Side-chain swaps in a nanobody against an EVE domain-containing protein

The target was an EVE domain-containing protein from Bacteroidota: MNRWLIKSDPEEYGWELMQKDKTTLWTGVRNYQARNNLRLMKKGDELLFYHSNIDMAIVGLCKLNKEAQPDPTATEGDWSCVEIKAIRSLAKPVTLSQIKAHEDLQQFGLVRNARLSVMPVSEKEWQAISDMAGE

The starting nanobody, numbered sequentially like the target, was: QVQLVESGGGLVQPGGSLRLSCVASGFTVSLANINWFRQAPGKEREFVAGVRFYGSSIYYADSVKGRFTVSRDDAKNTVYLQMNSLKPEDTGVYYCKRFLFDDDNSLWGQGTQVTVSS

All structures and changes in binding were predicted computationally, and none was confirmed by measurement.

The first step made the binder swaps F101Y/D104Y in CDR3. F101 lay against target S8, Y13, W26 and T27, with a backbone hydrogen bond to T27, while D104 had no stable partner. Predicted binding was lower than for the reference, meaning the best design so far, here the starting nanobody. Y101 kept the packing but lost the bond, and Y104 found no partner. The added hydroxyl at 101 may have fitted poorly, though neither swap was tested alone.

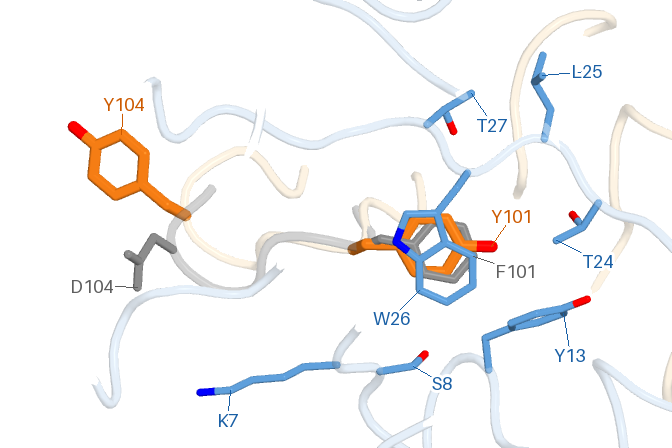
F101Y/D104Y near target S8, Y13, W26 and T27, with old side chains gray, new ones orange and target residues blue. Each close-up shows one of several predicted models, with close polar atoms joined by dashes; the text follows the consensus of the predictions, so the two can differ.

Step two tried Y54H/Y59R/F99M/F101H. Besides F101, this replaced Y54, which touched target T24 and L25 and bonded to E83; Y59, on target L17, K20 and D21; and F99, on target E12 and Y13. Once these swaps were introduced, the modelled interaction weakened. H54 kept only target T24, R59 left target K20 and D21, and neither M99 nor H101 reached target Y13. Reduced aromatic packing was a plausible shared cause.

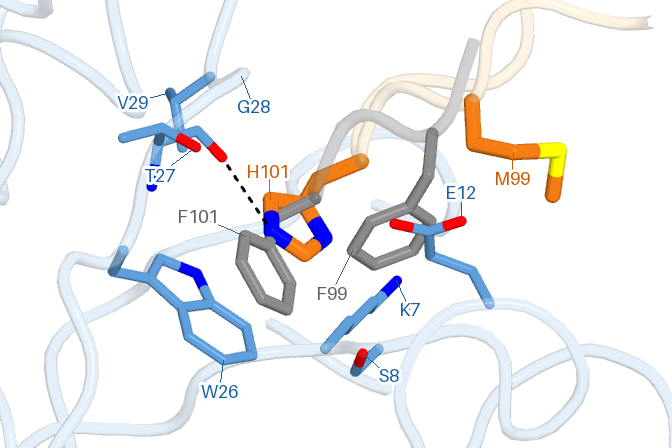
F99M/F101H near target S8, E12, W26, T27 and G28.

Step three combined N35Y/D104L. N35, in CDR1, hydrogen-bonded to target E12, whereas D104 made no lasting contact. Here the pair sharply lowered predicted binding. The complex could not be modelled reliably, so crowding by the bulkier tyrosine was only a guess.

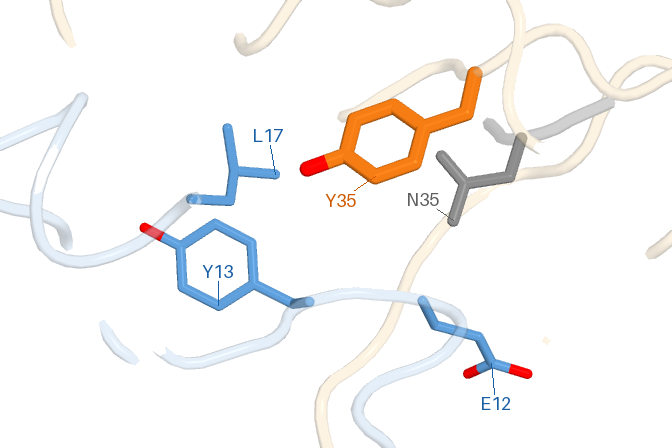
N35Y near target E12, Y13 and L17.

Step four, F99R/F101Y, changed both CDR3 rings that rested on target Y13. Relative to the reference, computed affinity was greatly lowered. R99 formed a salt bridge with target E12 and a hydrogen bond to S8, but both new residues lost target Y13, and binder Y54 lost target L25 and E83. New polar bonds apparently could not replace the packing.

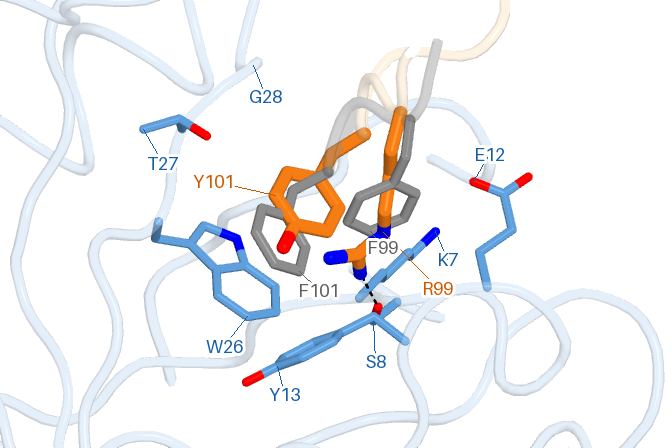
F99R/F101Y near target S8, E12, Y13 and W26.

Step five made the single swap L100D, at a CDR3 leucine lying against target G28. Predicted binding strength was higher than for the reference, and this variant replaced the starting design in that role. D100 still touched target G28, so the contacts did not explain the gain. Aspartate may have suited a spot where glycine offered leucine little hydrophobic surface.

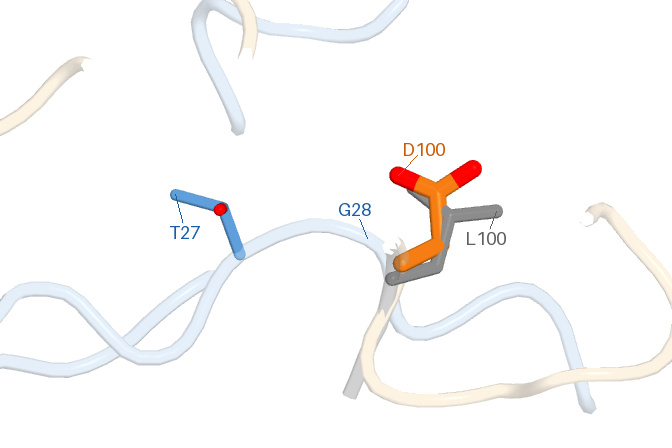
L100D beside target T27 and G28.

Step six introduced R52Y/Y59H/F99Y/F101N. In the reference, R52, F99 and F101 all touched target Y13, R52 also bonded to target T24, and Y59 rested on target L17. With these swaps in place, the predicted interaction weakened greatly. Y52, H59 and Y99 kept their packing partners, but N101 held only target W26 and a bond to the T27 backbone. Losing the ring at 101 was a likely contributor, though not an isolated one.

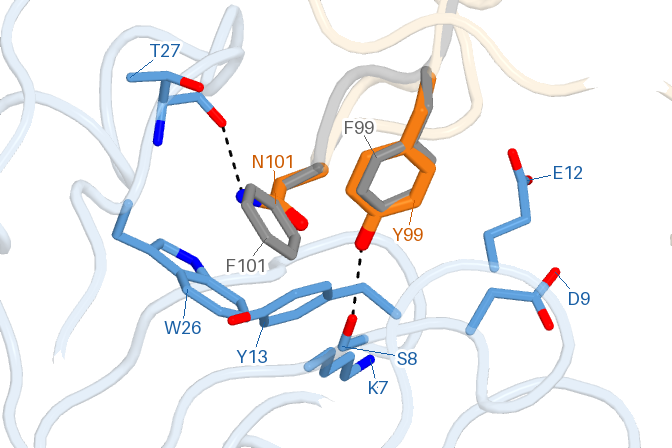
F99Y/F101N near target S8, E12, Y13, W26 and T27.

Step seven tested L31V/S57R/D103P/D104L. L31 grazed target P72 and T73, S57 hydrogen-bonded to target D21, D103 sat near the like-charged target E12, and D104 was unengaged. Here the swaps raised predicted binding, and all four were carried forward. R57 made a salt bridge with target D21 and bonded to the T23 backbone, V31 settled on target T73, and L104 brushed target R115. P103 made no stable contact but removed a repulsion. Better charge matching probably helped, although the credit belonged to the set.

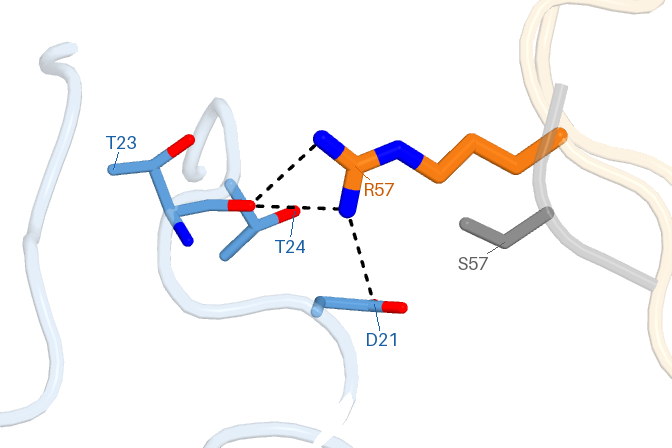
S57R beside target D21, T23 and T24.

Step eight paired T28S/I58T. T28, in CDR1, only skimmed target T75, and I58, in CDR2, had no consistent partner. Relative to the reference, expected affinity was raised, and both swaps were kept. Neither new residue held a contact, leaving the gain without a direct explanation. The loops may have resettled: binder V31 moved from target T73 to P72, and binder Y54 gained target T23 and T24, though hydrogen bonds from binder N33 and R52 were lost.

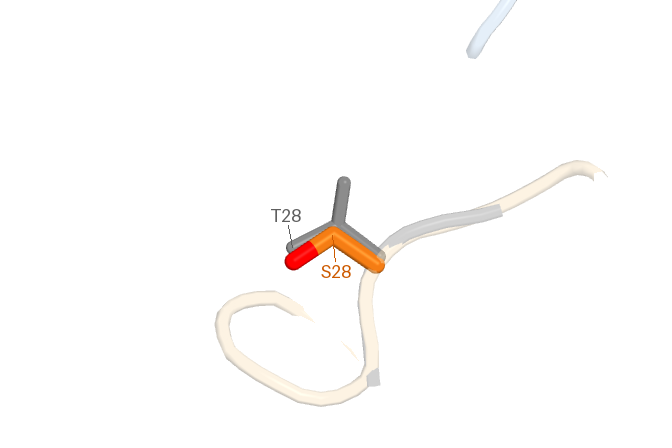
T28S, with the old binder laid onto the new pose and no target residue close enough to draw.

Step nine tried F99G/F101M. F99 covered target E12 and Y13, and F101 sat among target S8, Y13, W26 and T27. Modelled binding strength was far lower than for the reference. G99 hardly reached target E12, M101 kept only target Y13 and W26, and binder framework residue F37 came off target E12. Glycine and a flexible methionine presumably could not fill the space of two rings.

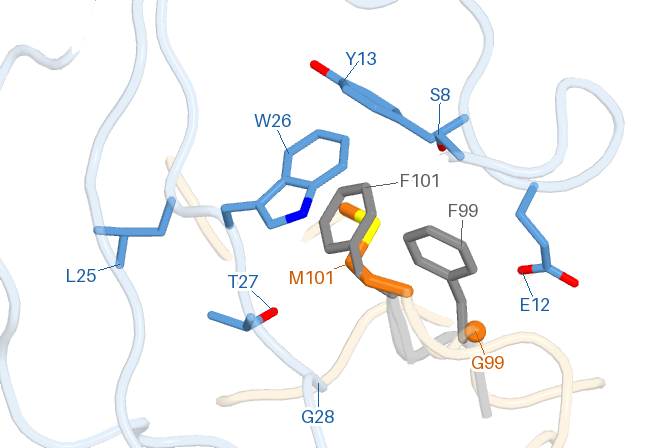
F99G/F101M near target S8, E12, Y13 and W26.

Step ten made V31L alone, returning leucine to a CDR1 position where valine touched target P72. Once it was introduced, the computed interaction weakened. L31 still met target P72, but binder F53 lost target L25, and binder F101 and D102 lost backbone bonds to target T27 and G28. Valine's shape seemed to let the other loops seat better.

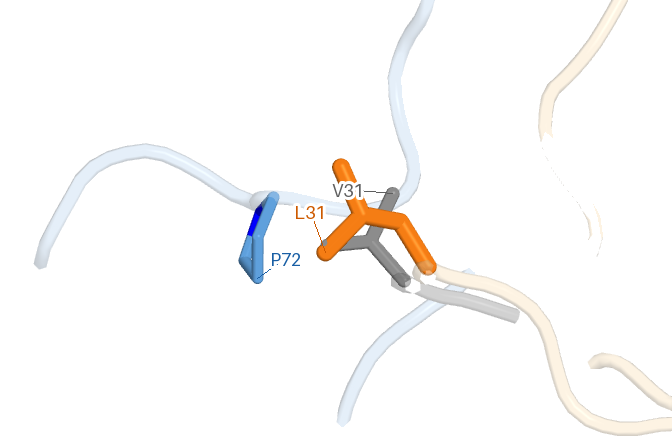
V31L beside target P72.

Step eleven combined F27Y/V31Q/R57K/F101L. F27 grazed target T75, V31 touched target P72, R57 gripped target D21 and T23, and F101 occupied its site by target Y13 and W26. Here the set lowered predicted binding steeply. No dependable placement of the binder emerged, so contacts could not explain the loss or assign it to one swap.

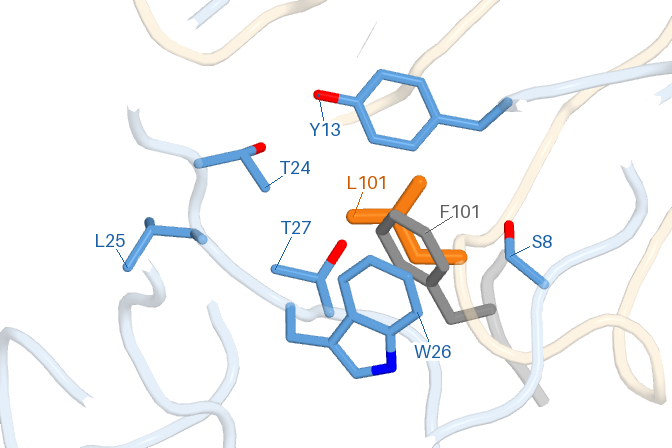
F101L near target S8, Y13, W26 and T27.

Step twelve, F101H/D102H, altered that same ring and its neighbour. D102 made backbone bonds with target G28 and R30, touched V29 and hydrogen-bonded to S117. Against the reference, predicted affinity was much reduced. H101 lost target S8, H102 kept only a faint touch on target G28, and binder N35 and F37 let go of target E12. The two histidines probably unseated CDR3 from the target loop it had paired with.

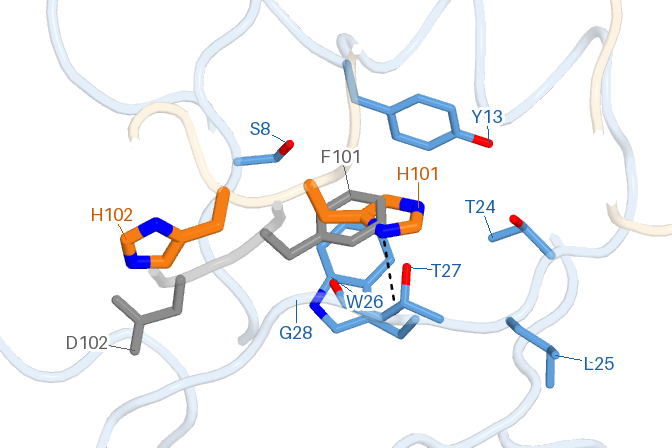
F101H/D102H near target Y13, W26, T27 and G28.

Step thirteen introduced V31L/P103G/L104E/N105G. V31 met target P72, P103 skimmed target G28 and R30, L104 now leaned on target R30, and N105 had no regular partner. Computed binding strength fell far below that of the reference. E104 touched target R30 and N31, but CDR3 lost its backbone bonds to target T27 and G28, as it had with V31L alone. Two glycines may have added to the cost by loosening the loop.

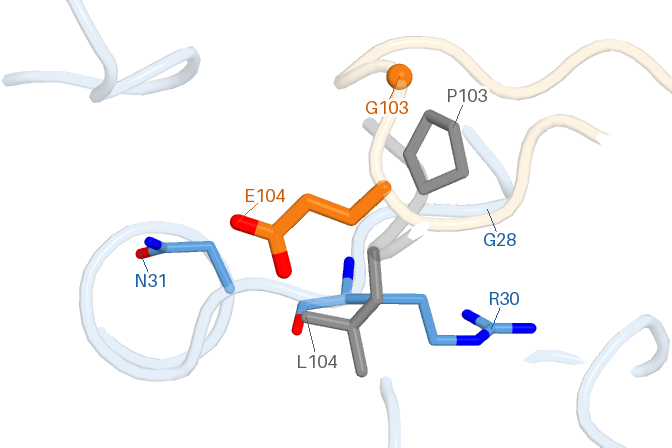
P103G/L104E near target G28, R30 and N31.

Step fourteen made the single CDR2 swap R52L. In the reference, this arginine hydrogen-bonded to the backbone of target E12. With leucine in its place, the predicted interaction weakened severely. L52 rested on target Y13, while binder F101 lost target S8 and binder D102 lost both backbone bonds. A long, positive side chain likely suited this acidic region and helped position CDR3.

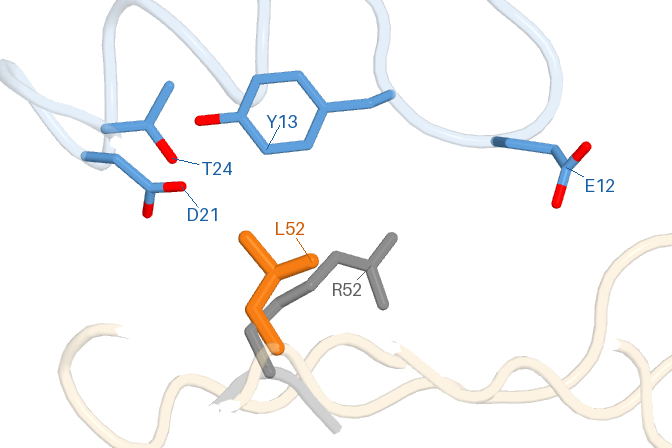
R52L near target E12, Y13, D21 and T24.

Step fifteen tested T58I/L104G. T58 had no stable contact, and L104 lay against target R30. Here the pair greatly lowered expected binding. Neither new residue engaged the target, and the shifts of binder V31 and Y54 seen in step eight were reversed. That hinted at an indirect role for position 58, although the lost leucine packing could have mattered as much.

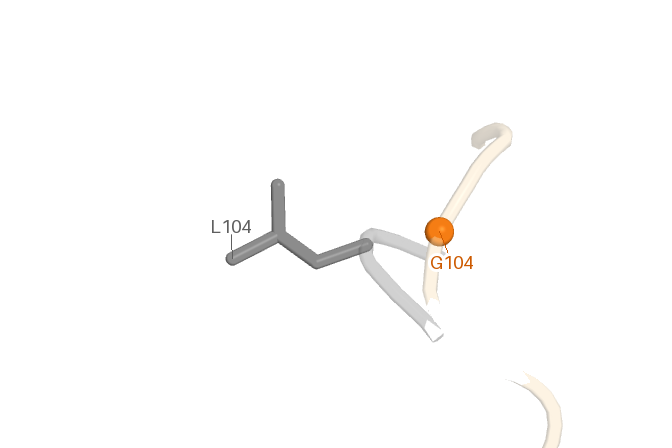
L104G, with the old binder overlaid on the new pose and no target residue near enough to show.

Step sixteen tried V31I/R57K/D100L/L104D, whose old residues touched target P72, D21, G28 and R30, respectively. Relative to the reference, modelled affinity was sharply lowered. K57 kept the salt bridge to target D21 but lacked arginine's bonds to the D21 and T23 backbones. L100 stayed on target G28, and D104 traded target R30 for a salt bridge with R115. Undoing L100D probably contributed, as may the loss of arginine's forked hydrogen-bonding tip.

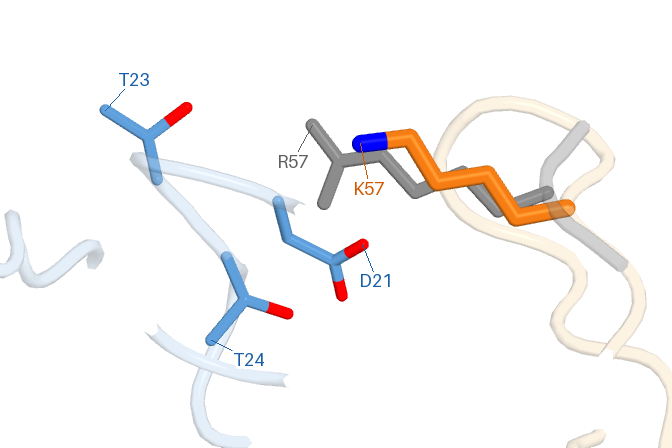
R57K beside target D21, T23 and T24.

Step seventeen combined F27L/V31A/R57L/F101W. F27 and V31 lay by target T75 and P72, R57 held target D21 and T23, and F101 nestled against target S8, Y13, W26 and T27. Predicted binding strength was far lower than for the reference. W101 kept those packing partners and bonded to target S8, but lost the backbone bond to T27. L27 lost its contact, and A31 and L57 scarcely reached the target. The missing salt bridge at 57 was one plausible cause among several.

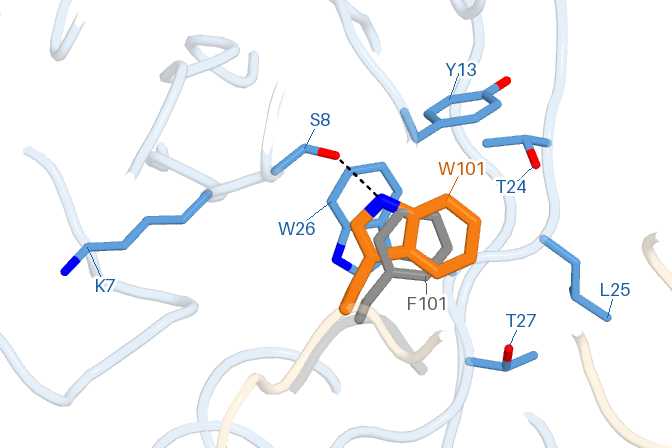
F101W near target S8, Y13, W26 and T27.

The best design was the reference set in step eight, carrying T28S/L31V/S57R/I58T/L100D/D103P/D104L. It was predicted to bind far better than the start, with a confidently modelled interface: QVQLVESGGGLVQPGGSLRLSCVASGFSVSVANINWFRQAPGKEREFVAGVRFYGSRTYYADSVKGRFTVSRDDAKNTVYLQMNSLKPEDTGVYYCKRFDFDPLNSLWGQGTQVTVSS

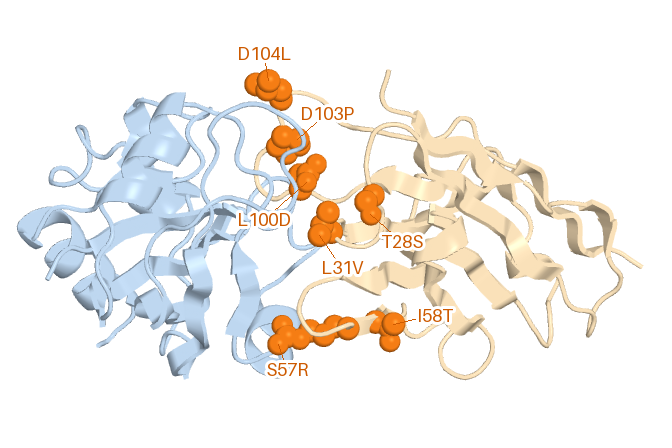
The whole final complex, with the target pale blue, the binder pale orange and side chains that differ from the start as orange spheres.

Taken together, the predictions favored a binder with an aromatic centre: F99 and F101 on target Y13, with F101 also against W26. Every variant that replaced either ring fared worse, although neither was changed alone. Binder F53, Y54 and Y59 extended the packing toward target L25, P72 and L17, while binder D102 paired with the backbone of target G28 and R30.

Around that centre, the predictions favored positive charges and hydrogen-bond donors facing the target's acids: binder N35, R52 and K97 at target E12, and binder R57 at target D21. Single swaps supported arginine at 52, valine at 31 and aspartate at 100, each over leucine, whereas binder S28, R57, T58, P103 and L104 were supported only in groups. The choices to avoid, as far as combined swaps could show, were bulk at 35, an acid at 103, added glycines in CDR3, and new polar bonds bought at the cost of aromatic packing.